A nanobody against a PqqD family protein, mutation by mutation

How does the starting design sit on its target? The target is a PqqD family protein from Sphingomonas, and the binder is a nanobody of 120 residues. Every structure and every binding effect described here is computed, and nothing has been measured in a laboratory.

The target's sequence is: MAEAEPLDAVALAVWGAALADSTLVTQSSGVIGAEVDGETVLIGVDTGRYYGFDPVGSAIWLAIATPIRVDALCAKMIAHFAGDARAITLETRTFVARLLSRGLARTAD

The starting nanobody's sequence is: QVQLQESGGGLVQPGGSLRLSCAASGLVSGILAMSWYRQAPGKERELVATTRYETDTEQYADSVKGRFTISRDNAKNTVSLQMNSLKPEDTAVYYCNLLHREGGMTEEYWGQGTQVTVSS

Here is the predicted structure of the unmutated complex.
């Protein structure tokens, strides 16, 4: 799987904020994952590349195991984590963009 | 995507020196550490040296302390390994490794390796 040049953190936040609420996002099929001490560990099957997610990223990852709308995903994260809803939404959308940029997630129509 | 390019390997006589270089492309921020590993034929890959960005500290395998020096150029995202007083036991493929963390995601990247051969 060819990946685009990595976006910097600002560009990922902009891209995440621009995702349509109705966009469906789901895990890509080319990864093998496990949970280790509340964090997610993935290996890309075709690339052999390692990825680790903290507990917030792990929750997002699990929530997109099946296709979910971006707005529904953000609502789940707001319900799951105590805190500022705007900050949780921004963090969730930015993380989704990060997953998309690595090919770990994909959009579904 | 991050790519690591090693250079500087080659054939050298015992007691000689080499300087390895590794350039990281595609990153803007978030490097936690850059490291050199090596793997000799029939052996497991072993850590040689690490430079940690947040603490600005270095660590070395006991077998290379006093002979090898890791250094970095943060403006170019380049790490180097100065290898002095080389021994035949240092013969191996040397790999650059980069640990990146940003936005709740940790990623590890490896270079393709560069051969170092210490022989008379």
């Amino acid at each position: 799987m060819a990946e685009a040049e990595p976006l910097d953190a600002v560009a990922l936040a902009v891209w995440g904020a621009a995702l349509a609420d109705s966009t469906l996002v789901t895990q890509s099929s080319g990864v093998i994952g496990a949970e280790v001490d509340g964090e997610t560990v993935l290996i890309g099957v075709d690339t052999g590349r390692y990825y680790g997610f903290d507990p917030v990223g792990s929750a997002i990852w699990l929530a997109i195991a099946t296709p979910i709308r971006v707005d529904a995903l953000c609502a789940k994260m707001i319900a799951h984590f105590a805190g500022d809803a705007r900050a949780i939404t921004l963090e969730t959308r930015t993380f989704v963009a990060r997953l998309l940029s690595r090919g770990l997630a994909r959009t579904a129509d | 995507q991050v790519q690591l390019q090693e250079s500087g390997g080659g054939l050298v006589q015992p007691g000689g020196s080499l300087r390895l270089s590794c350039a990281a492309s595609g990153l803007v921020s978030g490097i936690l550490a850059m490291s050199w590993y090596r793997q000799a034929p029939g052996k497991e890959r072993e850590l040689v040296a690490t430079t940690r960005y947040e603490t600005d500290t270095e660590q070395y395998a006991d077998s290379v302390k006093g002979r090898f020096t890791i250094s970095r150029d943060n403006a170019k995202n380049t790490v180097s390994l100065q290898m002095n007083s080389l021994k035949p036991e240092d013969t191996a493929v040397y790999y650059c490794n980069l640990l990146h963390r940003e936005g709740g995601m940790t990623e590890e990247y490896w270079g393709q390796g560069t051969q170092v051969t210490v022989s008379s």

Residues are numbered sequentially along each chain, not by an antibody scheme. In the model, the nanobody's third loop (CDR3) does most of the work, running beside the target's strand from Gly48 to Phe53. The backbones of the binder's Gly104 and Thr106 hydrogen-bond with those of the target's Asp54 and Gly52. Met105 lies against the target's Phe53, Phe95 and Arg98. Glu107 forms a salt bridge with the target's Arg102 and rests on its Tyr51, while Glu108 and Tyr109 lie against the target's Tyr50 and Arg49. This design is the first baseline, and a mutant replaces it only if it is predicted to bind better.

What happens when leucine 27 to glutamate, in the first loop, is combined with glutamate 102 to alanine, in the third? Predicted affinity increases, and both mutations enter the baseline. Leu27 had no lasting contact with the target, whereas Glu27 lies against the target's Asp8 and forms salt bridges with its Arg98 and Arg102. Residue 102 touches the target only lightly before and after. An acid facing two arginines is a likely reason for the gain, but the two mutations are not separated.

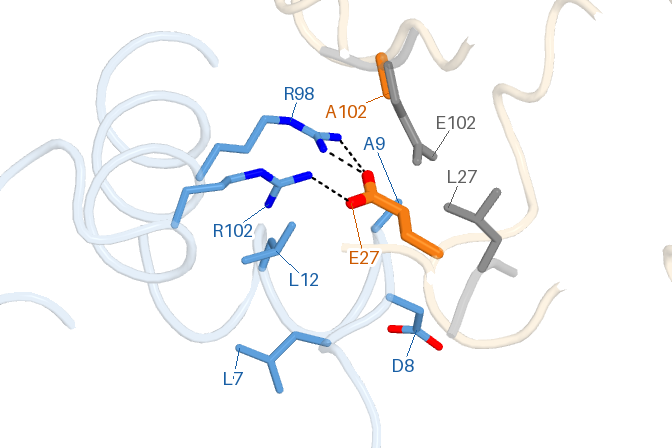
Leucine 27 to glutamate and glutamate 102 to alanine, with the old side chains in gray, the new ones in orange and target residues including Asp8, Arg98 and Arg102 in blue. Each close-up shows one of several predicted models, with close polar atoms joined by dashes; the discussion ignores those that don't recur across predictions.

What do glycine 104 to histidine and glutamate 108 to aspartate do, both in the third loop? This mutant comes out ahead in the prediction and becomes the baseline. His104 keeps the backbone bond to the target's Asp54, adds a side-chain hydrogen bond to the same residue, and lies against the target's Val56 and Phe95. Residue 108 had only brushed the target's Tyr50. As aspartate, it pairs with Tyr50 backbone to backbone, its side chain also bonds to that backbone, and its own backbone bonds to Arg49. The added polar contacts probably help, though the share of each mutation is unknown.

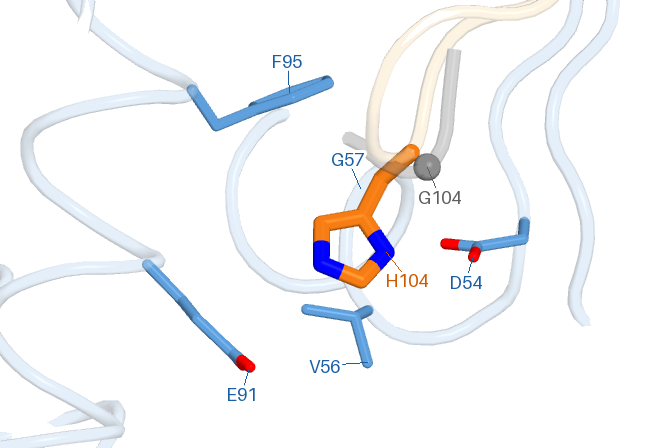
Glycine 104 to histidine, with the target's Asp54, Val56, Gly57, Glu91 and Phe95.

Can the third loop accept methionine 105 to serine? Predicted binding is sharply reduced, and the baseline stays as it was. Met105 lies against the target's Phe53, Phe95 and Arg98, while Ser105 reaches only Phe53. Glu27 also loses its salt bridge with Arg98. Serine is small and polar, so it probably fills this largely greasy spot poorly.

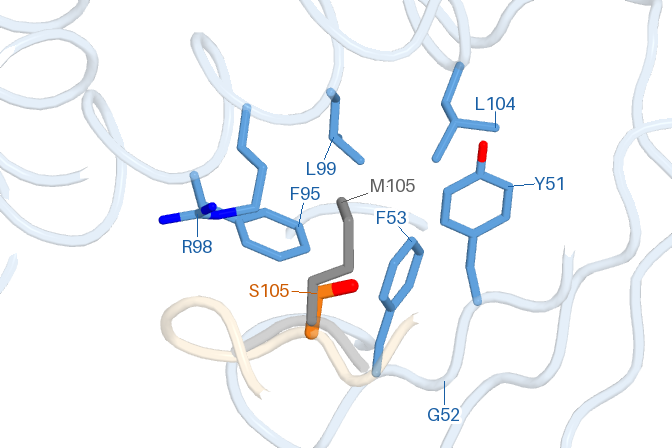
Methionine 105 to serine, with target residues including Phe53, Phe95 and Arg98.

What if threonine 106 to isoleucine is joined by tyrosine 109 to glutamate, near the end of the same loop? The mutant comes out behind in the prediction, and neither mutation is kept. Ile106 retains the backbone bond to the target's Gly52 but loses Thr106's contact with Tyr50. Glu109 trades tyrosine's contact with the target's Arg49 for a salt bridge, while Glu27 loses its own bridge to Arg98. The new charge pair evidently does not make up for the rest, but the pair of mutations leaves the blame unassigned.

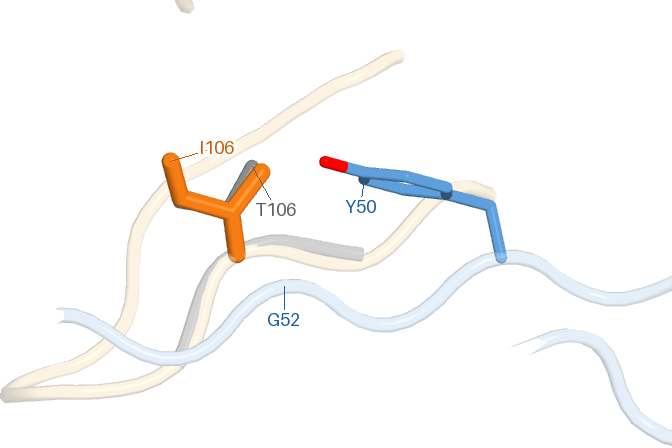
Threonine 106 to isoleucine, with the target's Tyr50 and Gly52.

Do alanine 102 to glutamine and threonine 106 to leucine work together in the third loop? Predicted affinity decreases, so the baseline is unchanged. Gln102 keeps the backbone bond to the target's Arg98 and adds one from its side chain. Leu106 keeps its backbone bond to Gly52 and rests on that glycine, but no longer meets Tyr50. Around it, Leu99 also leaves Tyr50, and Asp108 loses both its backbone pairing with Tyr50 and its side-chain bond there. The bulkier leucine may disturb this stretch, though the test does not isolate it.

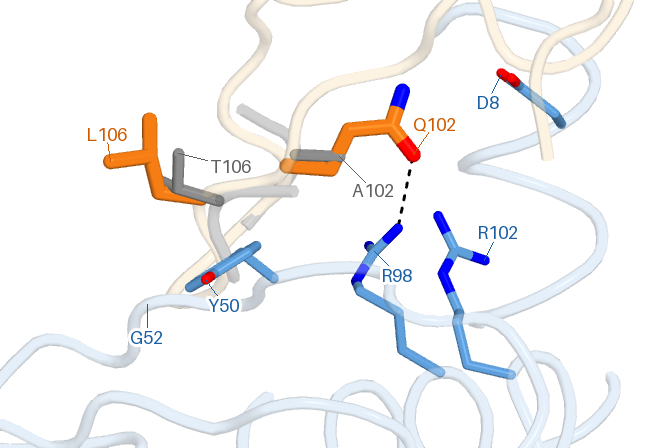
Threonine 106 to leucine and alanine 102 to glutamine, with target residues including Tyr50, Gly52 and Arg98.

What does glycine 103 to glutamate do, on its own in the third loop? Predicted binding is improved, and Glu103 joins the baseline. The contacts do not say why. Gly103 only grazed the target's Arg98, and the new glutamate lies close to the target's Glu91, a meeting of like charges that would normally be unfavorable. The gain belongs to this mutation, but its cause stays open.

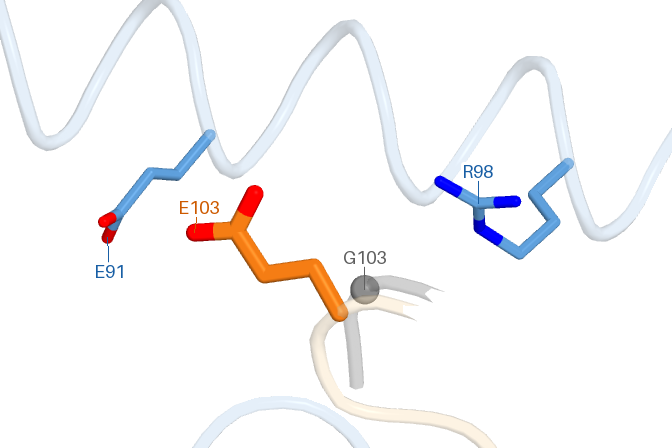
Glycine 103 to glutamate, with the target's Glu91 and Arg98.

Can a larger, charged side chain replace the histidine, through histidine 104 to arginine with threonine 106 to serine? The mutant falls far behind in the prediction and is set aside. Yet Arg104 keeps the backbone bond to the target's Asp54, still lies against Asp54, Val56 and Phe95, and forms salt bridges with Asp54 and Glu91. Ser106 holds its backbone bond to Gly52 but loses contact with Tyr50, and Glu27 no longer lies against Asp8. These losses look too modest to account for so large a drop, so the cause is uncertain.

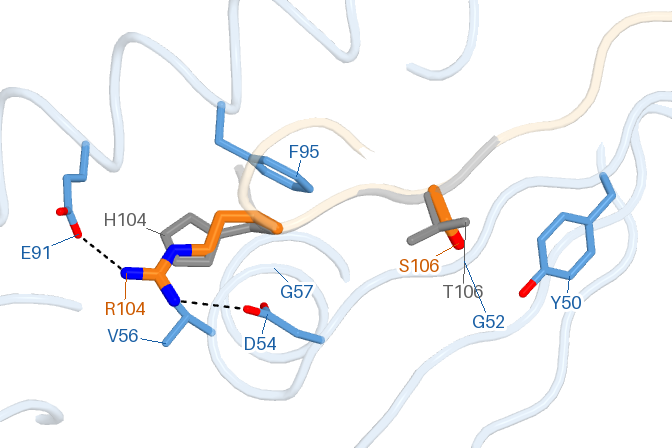
Histidine 104 to arginine and threonine 106 to serine, with target residues including Tyr50, Gly52, Asp54 and Glu91.

How does the third loop take methionine 105 to leucine together with aspartate 108 to tyrosine? Predicted affinity decreases greatly, and the baseline stands. Leu105 keeps the target's Phe53 but exchanges Phe95 and Arg98 for Tyr51 and Arg102. Tyr108 merely grazes Tyr50, and all of Asp108's hydrogen bonds are gone. Leu99 and Thr106 also lose Tyr50. A bulky aromatic ring is probably a poor stand-in for a compact acid at 108, although the change at 105 may contribute.

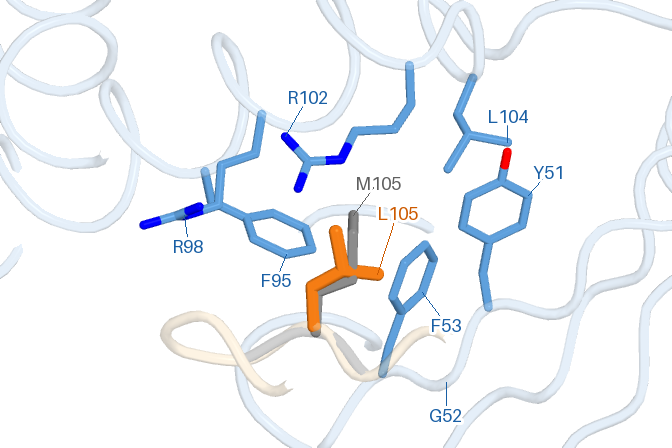
Methionine 105 to leucine, with target residues including Tyr51, Phe53, Phe95, Arg98 and Arg102.

What if two neighboring acids become greasy, by glutamate 107 to methionine and aspartate 108 to valine? Predicted binding is severely reduced, and neither mutation is carried forward. In the baseline, Glu107 forms salt bridges with the target's Arg49 and Arg102 and rests on Tyr51, beside Asp108's hydrogen bonds to Arg49 and Tyr50. For the mutant, the model does not settle on a reliable placement, so there are no new contacts to interpret. Removing both negative charges near two arginines is a plausible reason.

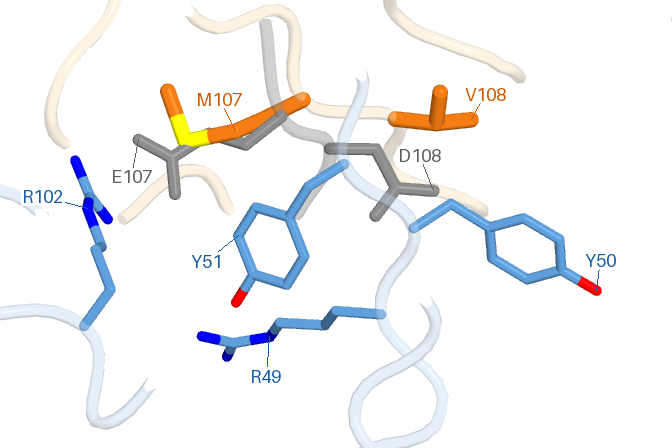
Glutamate 107 to methionine and aspartate 108 to valine, with the target's Arg49, Tyr50, Tyr51 and Arg102.

Does it help to keep an acid at the first of these positions, with glutamate 107 to aspartate and aspartate 108 to isoleucine? This mutant also lands far behind in the prediction, leaving the baseline in place. Asp107 still rests on the target's Tyr51 and bridges to Arg102, but not to Arg49. Ile108 keeps the backbone pairing with Tyr50 and lies against it, but loses the side-chain bond there and the backbone bond to Arg49. Aspartate's shorter side chain and isoleucine's lack of polar groups may both matter.

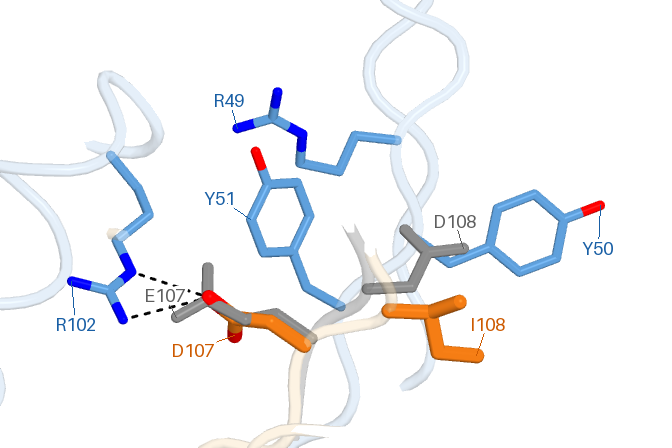
Glutamate 107 to aspartate and aspartate 108 to isoleucine, with the target's Arg49, Tyr50, Tyr51 and Arg102.

What follows from serine 29 to proline, in the first loop, with glutamate 107 to leucine, in the third? Predicted affinity drops steeply, and both mutations are discarded. Ser29 had only a faint contact with the target's Pro6, while Glu107 had its two salt bridges. The mutant's placement is too uncertain to read contacts from. Leucine cannot replace a charge, which may explain much of the loss, but proline could also have altered the first loop.

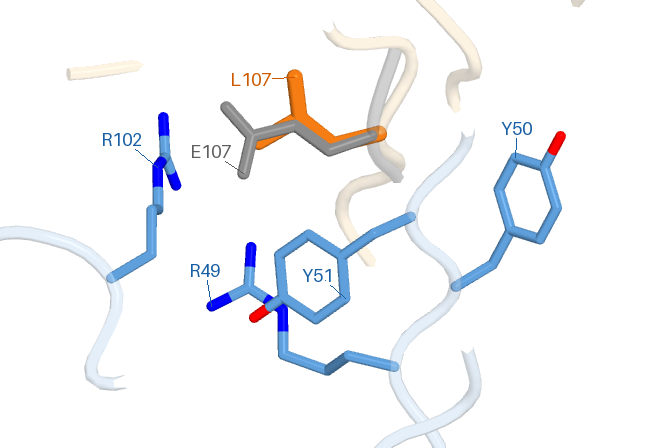
Glutamate 107 to leucine, with the target's Arg49, Tyr50, Tyr51 and Arg102.

And valine 28 to tyrosine, again in the first loop, with glutamate 107 to isoleucine? Predicted binding is again much reduced, and the baseline does not move. Val28 has no lasting contact with the target, whereas Glu107 bridges to Arg49 and Arg102. Here too the model gives no dependable placement for the mutant. The lost negative charge is the likelier reason, though the tyrosine cannot be cleared.

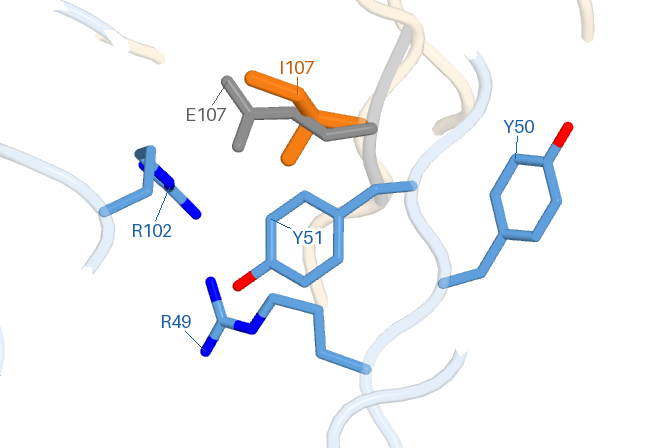
Glutamate 107 to isoleucine, with the target's Arg49, Tyr50, Tyr51 and Arg102.

Can two large aromatic residues sit side by side, through aspartate 108 to tyrosine and tyrosine 109 to tryptophan? In the prediction the mutant comes out far behind, and it is not adopted. Trp109 lies against the target's Arg49 just as Tyr109 did. Tyr108, however, only skims Tyr50 and has none of the aspartate's hydrogen bonds. Leu99 and Thr106 lose Tyr50, and Glu107 loses its bridge to Arg49. The missing acid at 108 is a reasonable suspect.

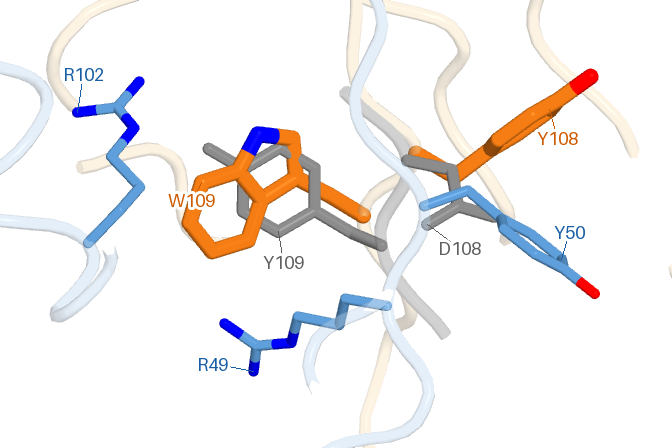
Aspartate 108 to tyrosine and tyrosine 109 to tryptophan, with the target's Arg49, Tyr50 and Arg102.

What about smaller side chains at the same two positions, aspartate 108 to isoleucine and tyrosine 109 to threonine? Predicted affinity again falls by a large margin, so the baseline is retained. Ile108 keeps its backbone pairing and contact with the target's Tyr50, but not the side-chain bond or the backbone bond to Arg49. Thr109 hydrogen-bonds to Arg49, which Gln1 and Val2 now also reach. Those gains do not offset the damage, perhaps because isoleucine cannot supply the aspartate's polar contacts.

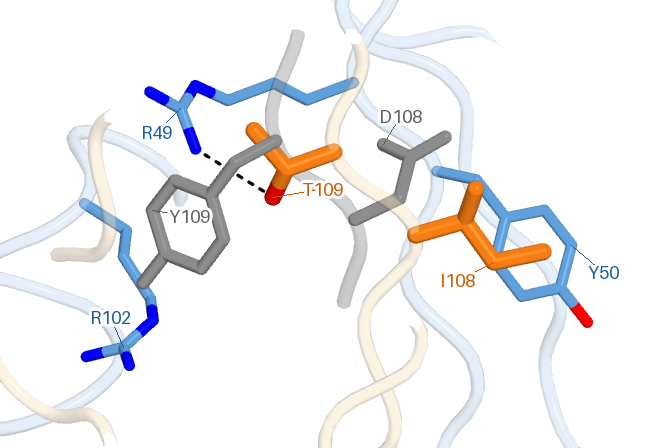
Aspartate 108 to isoleucine and tyrosine 109 to threonine, with the target's Arg49, Tyr50 and Arg102.

Is a near match in size enough, when glutamate 107 to glutamine is paired with tyrosine 109 to lysine? Predicted binding is heavily reduced, and neither mutation stays. The model finds no trustworthy placement, so only the baseline's contacts can be discussed: Glu107's bridges to the target's Arg49 and Arg102, and Tyr109's contact with Arg49. Glutamine has no charge to offer those arginines, and lysine brings a positive charge near one of them. Either could be to blame.

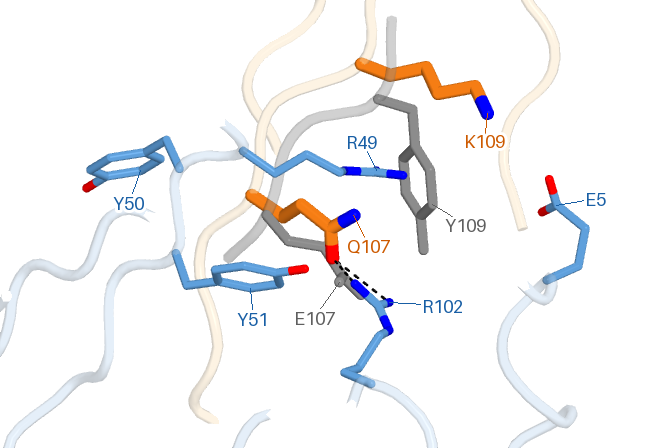
Glutamate 107 to glutamine and tyrosine 109 to lysine, with target residues including Arg49, Tyr51 and Arg102.

What do histidine 100 to arginine and tyrosine 109 to methionine bring to the third loop? The mutant comes out ahead in the prediction, and both mutations pass into the baseline. Met109 lies against the target's Arg49, as the tyrosine did. His100 had no lasting contact, and Arg100 now lies near the target's Arg102, where like charges should repel. The contacts therefore do not explain the improvement, nor show which mutation provides it.

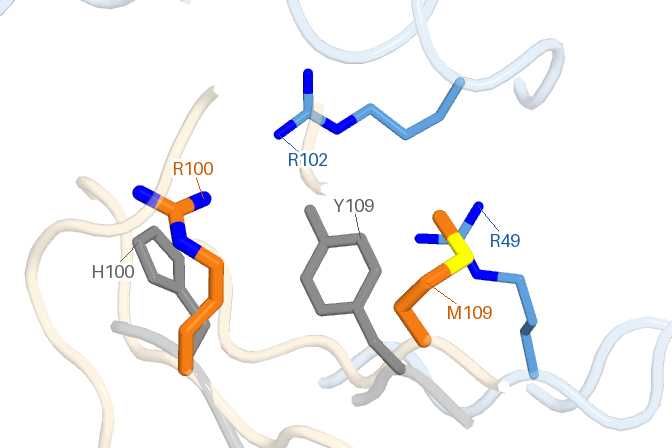
Tyrosine 109 to methionine and histidine 100 to arginine, with the target's Arg49 and Arg102.

Do valine 28 to threonine, in the first loop, and glutamate 54 to aspartate, in the second, matter? Predicted binding is essentially unchanged, and the baseline keeps its valine and glutamate. Neither position has a lasting contact with the target before or after, which fits the flat result.

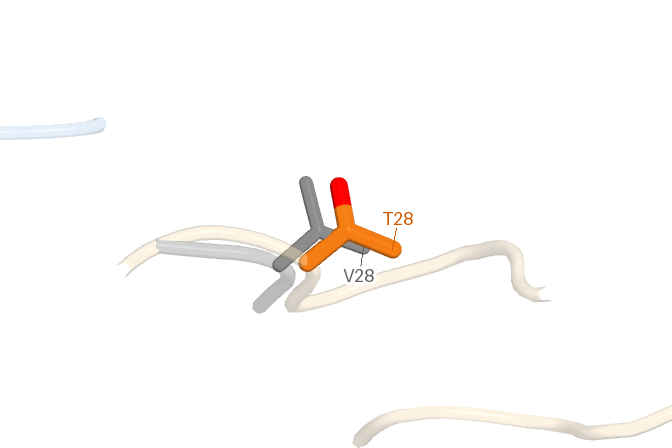
Valine 28 to threonine, with no target residue close enough to be drawn.

What does threonine 106 to serine do by itself? Predicted affinity decreases, and the threonine stays. Ser106 keeps the backbone bond to the target's Gly52 but loses the contact with Tyr50. Serine lacks threonine's methyl group, and that small loss of bulk is the probable reason.

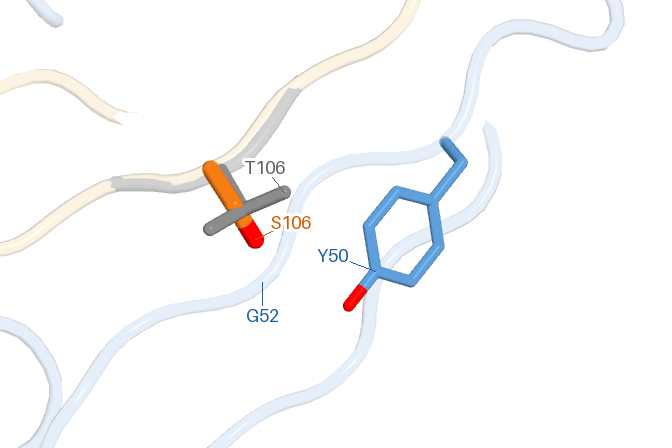
Threonine 106 to serine, with the target's Tyr50 and Gly52.

Which design is best overall? It is the baseline carrying Glu27, Arg100, Ala102, Glu103, His104, Asp108 and Met109, and its predicted binding is far better than the starting design's.

The best design's sequence is: QVQLQESGGGLVQPGGSLRLSCAASGEVSGILAMSWYRQAPGKERELVATTRYETDTEQYADSVKGRFTISRDNAKNTVSLQMNSLKPEDTAVYYCNLLRRAEHMTEDMWGQGTQVTVSS

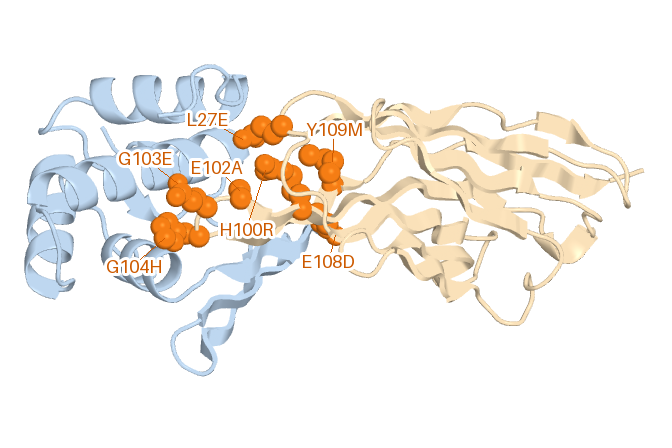
The whole final complex, with the target in pale blue, the binder in pale orange and the side chains that differ from the start as orange spheres.

So what does this target want from a binder? The predictions favor a third loop that runs along the target's strand and offers a particular side chain at each step. At 105 they favor methionine against Phe53, Phe95 and Arg98: serine alone costs a great deal, and leucine fails in a pair. At 106 they favor threonine, which touches Tyr50. Serine alone is worse, and isoleucine and leucine appear only in losing pairs.

The target's arginines call for acids. Glutamate at 107 meets Arg49 and Arg102, and all five replacements tried there, even aspartate and glutamine, belong to mutants that fall far behind, though always with a second mutation. Aspartate at 108 bonds to Arg49 and Tyr50, while tyrosine, valine and isoleucine appear only in heavy losses, also in pairs. Glutamate at 27 probably helps by facing Arg98 and Arg102.

Histidine at 104 suits the corner formed by Asp54, Val56 and Phe95, and arginine there is doubtful despite its salt bridges. Glutamate at 103 helps on its own for reasons the contacts do not show. Methionine at 109 and arginine at 100 are favored only as a pair. The things to avoid are greasy or uncharged residues at 107, loss of the acid at 108, and a small polar residue at 105. A new salt bridge is also no guarantee of a gain, since two mutants that form one still come out behind.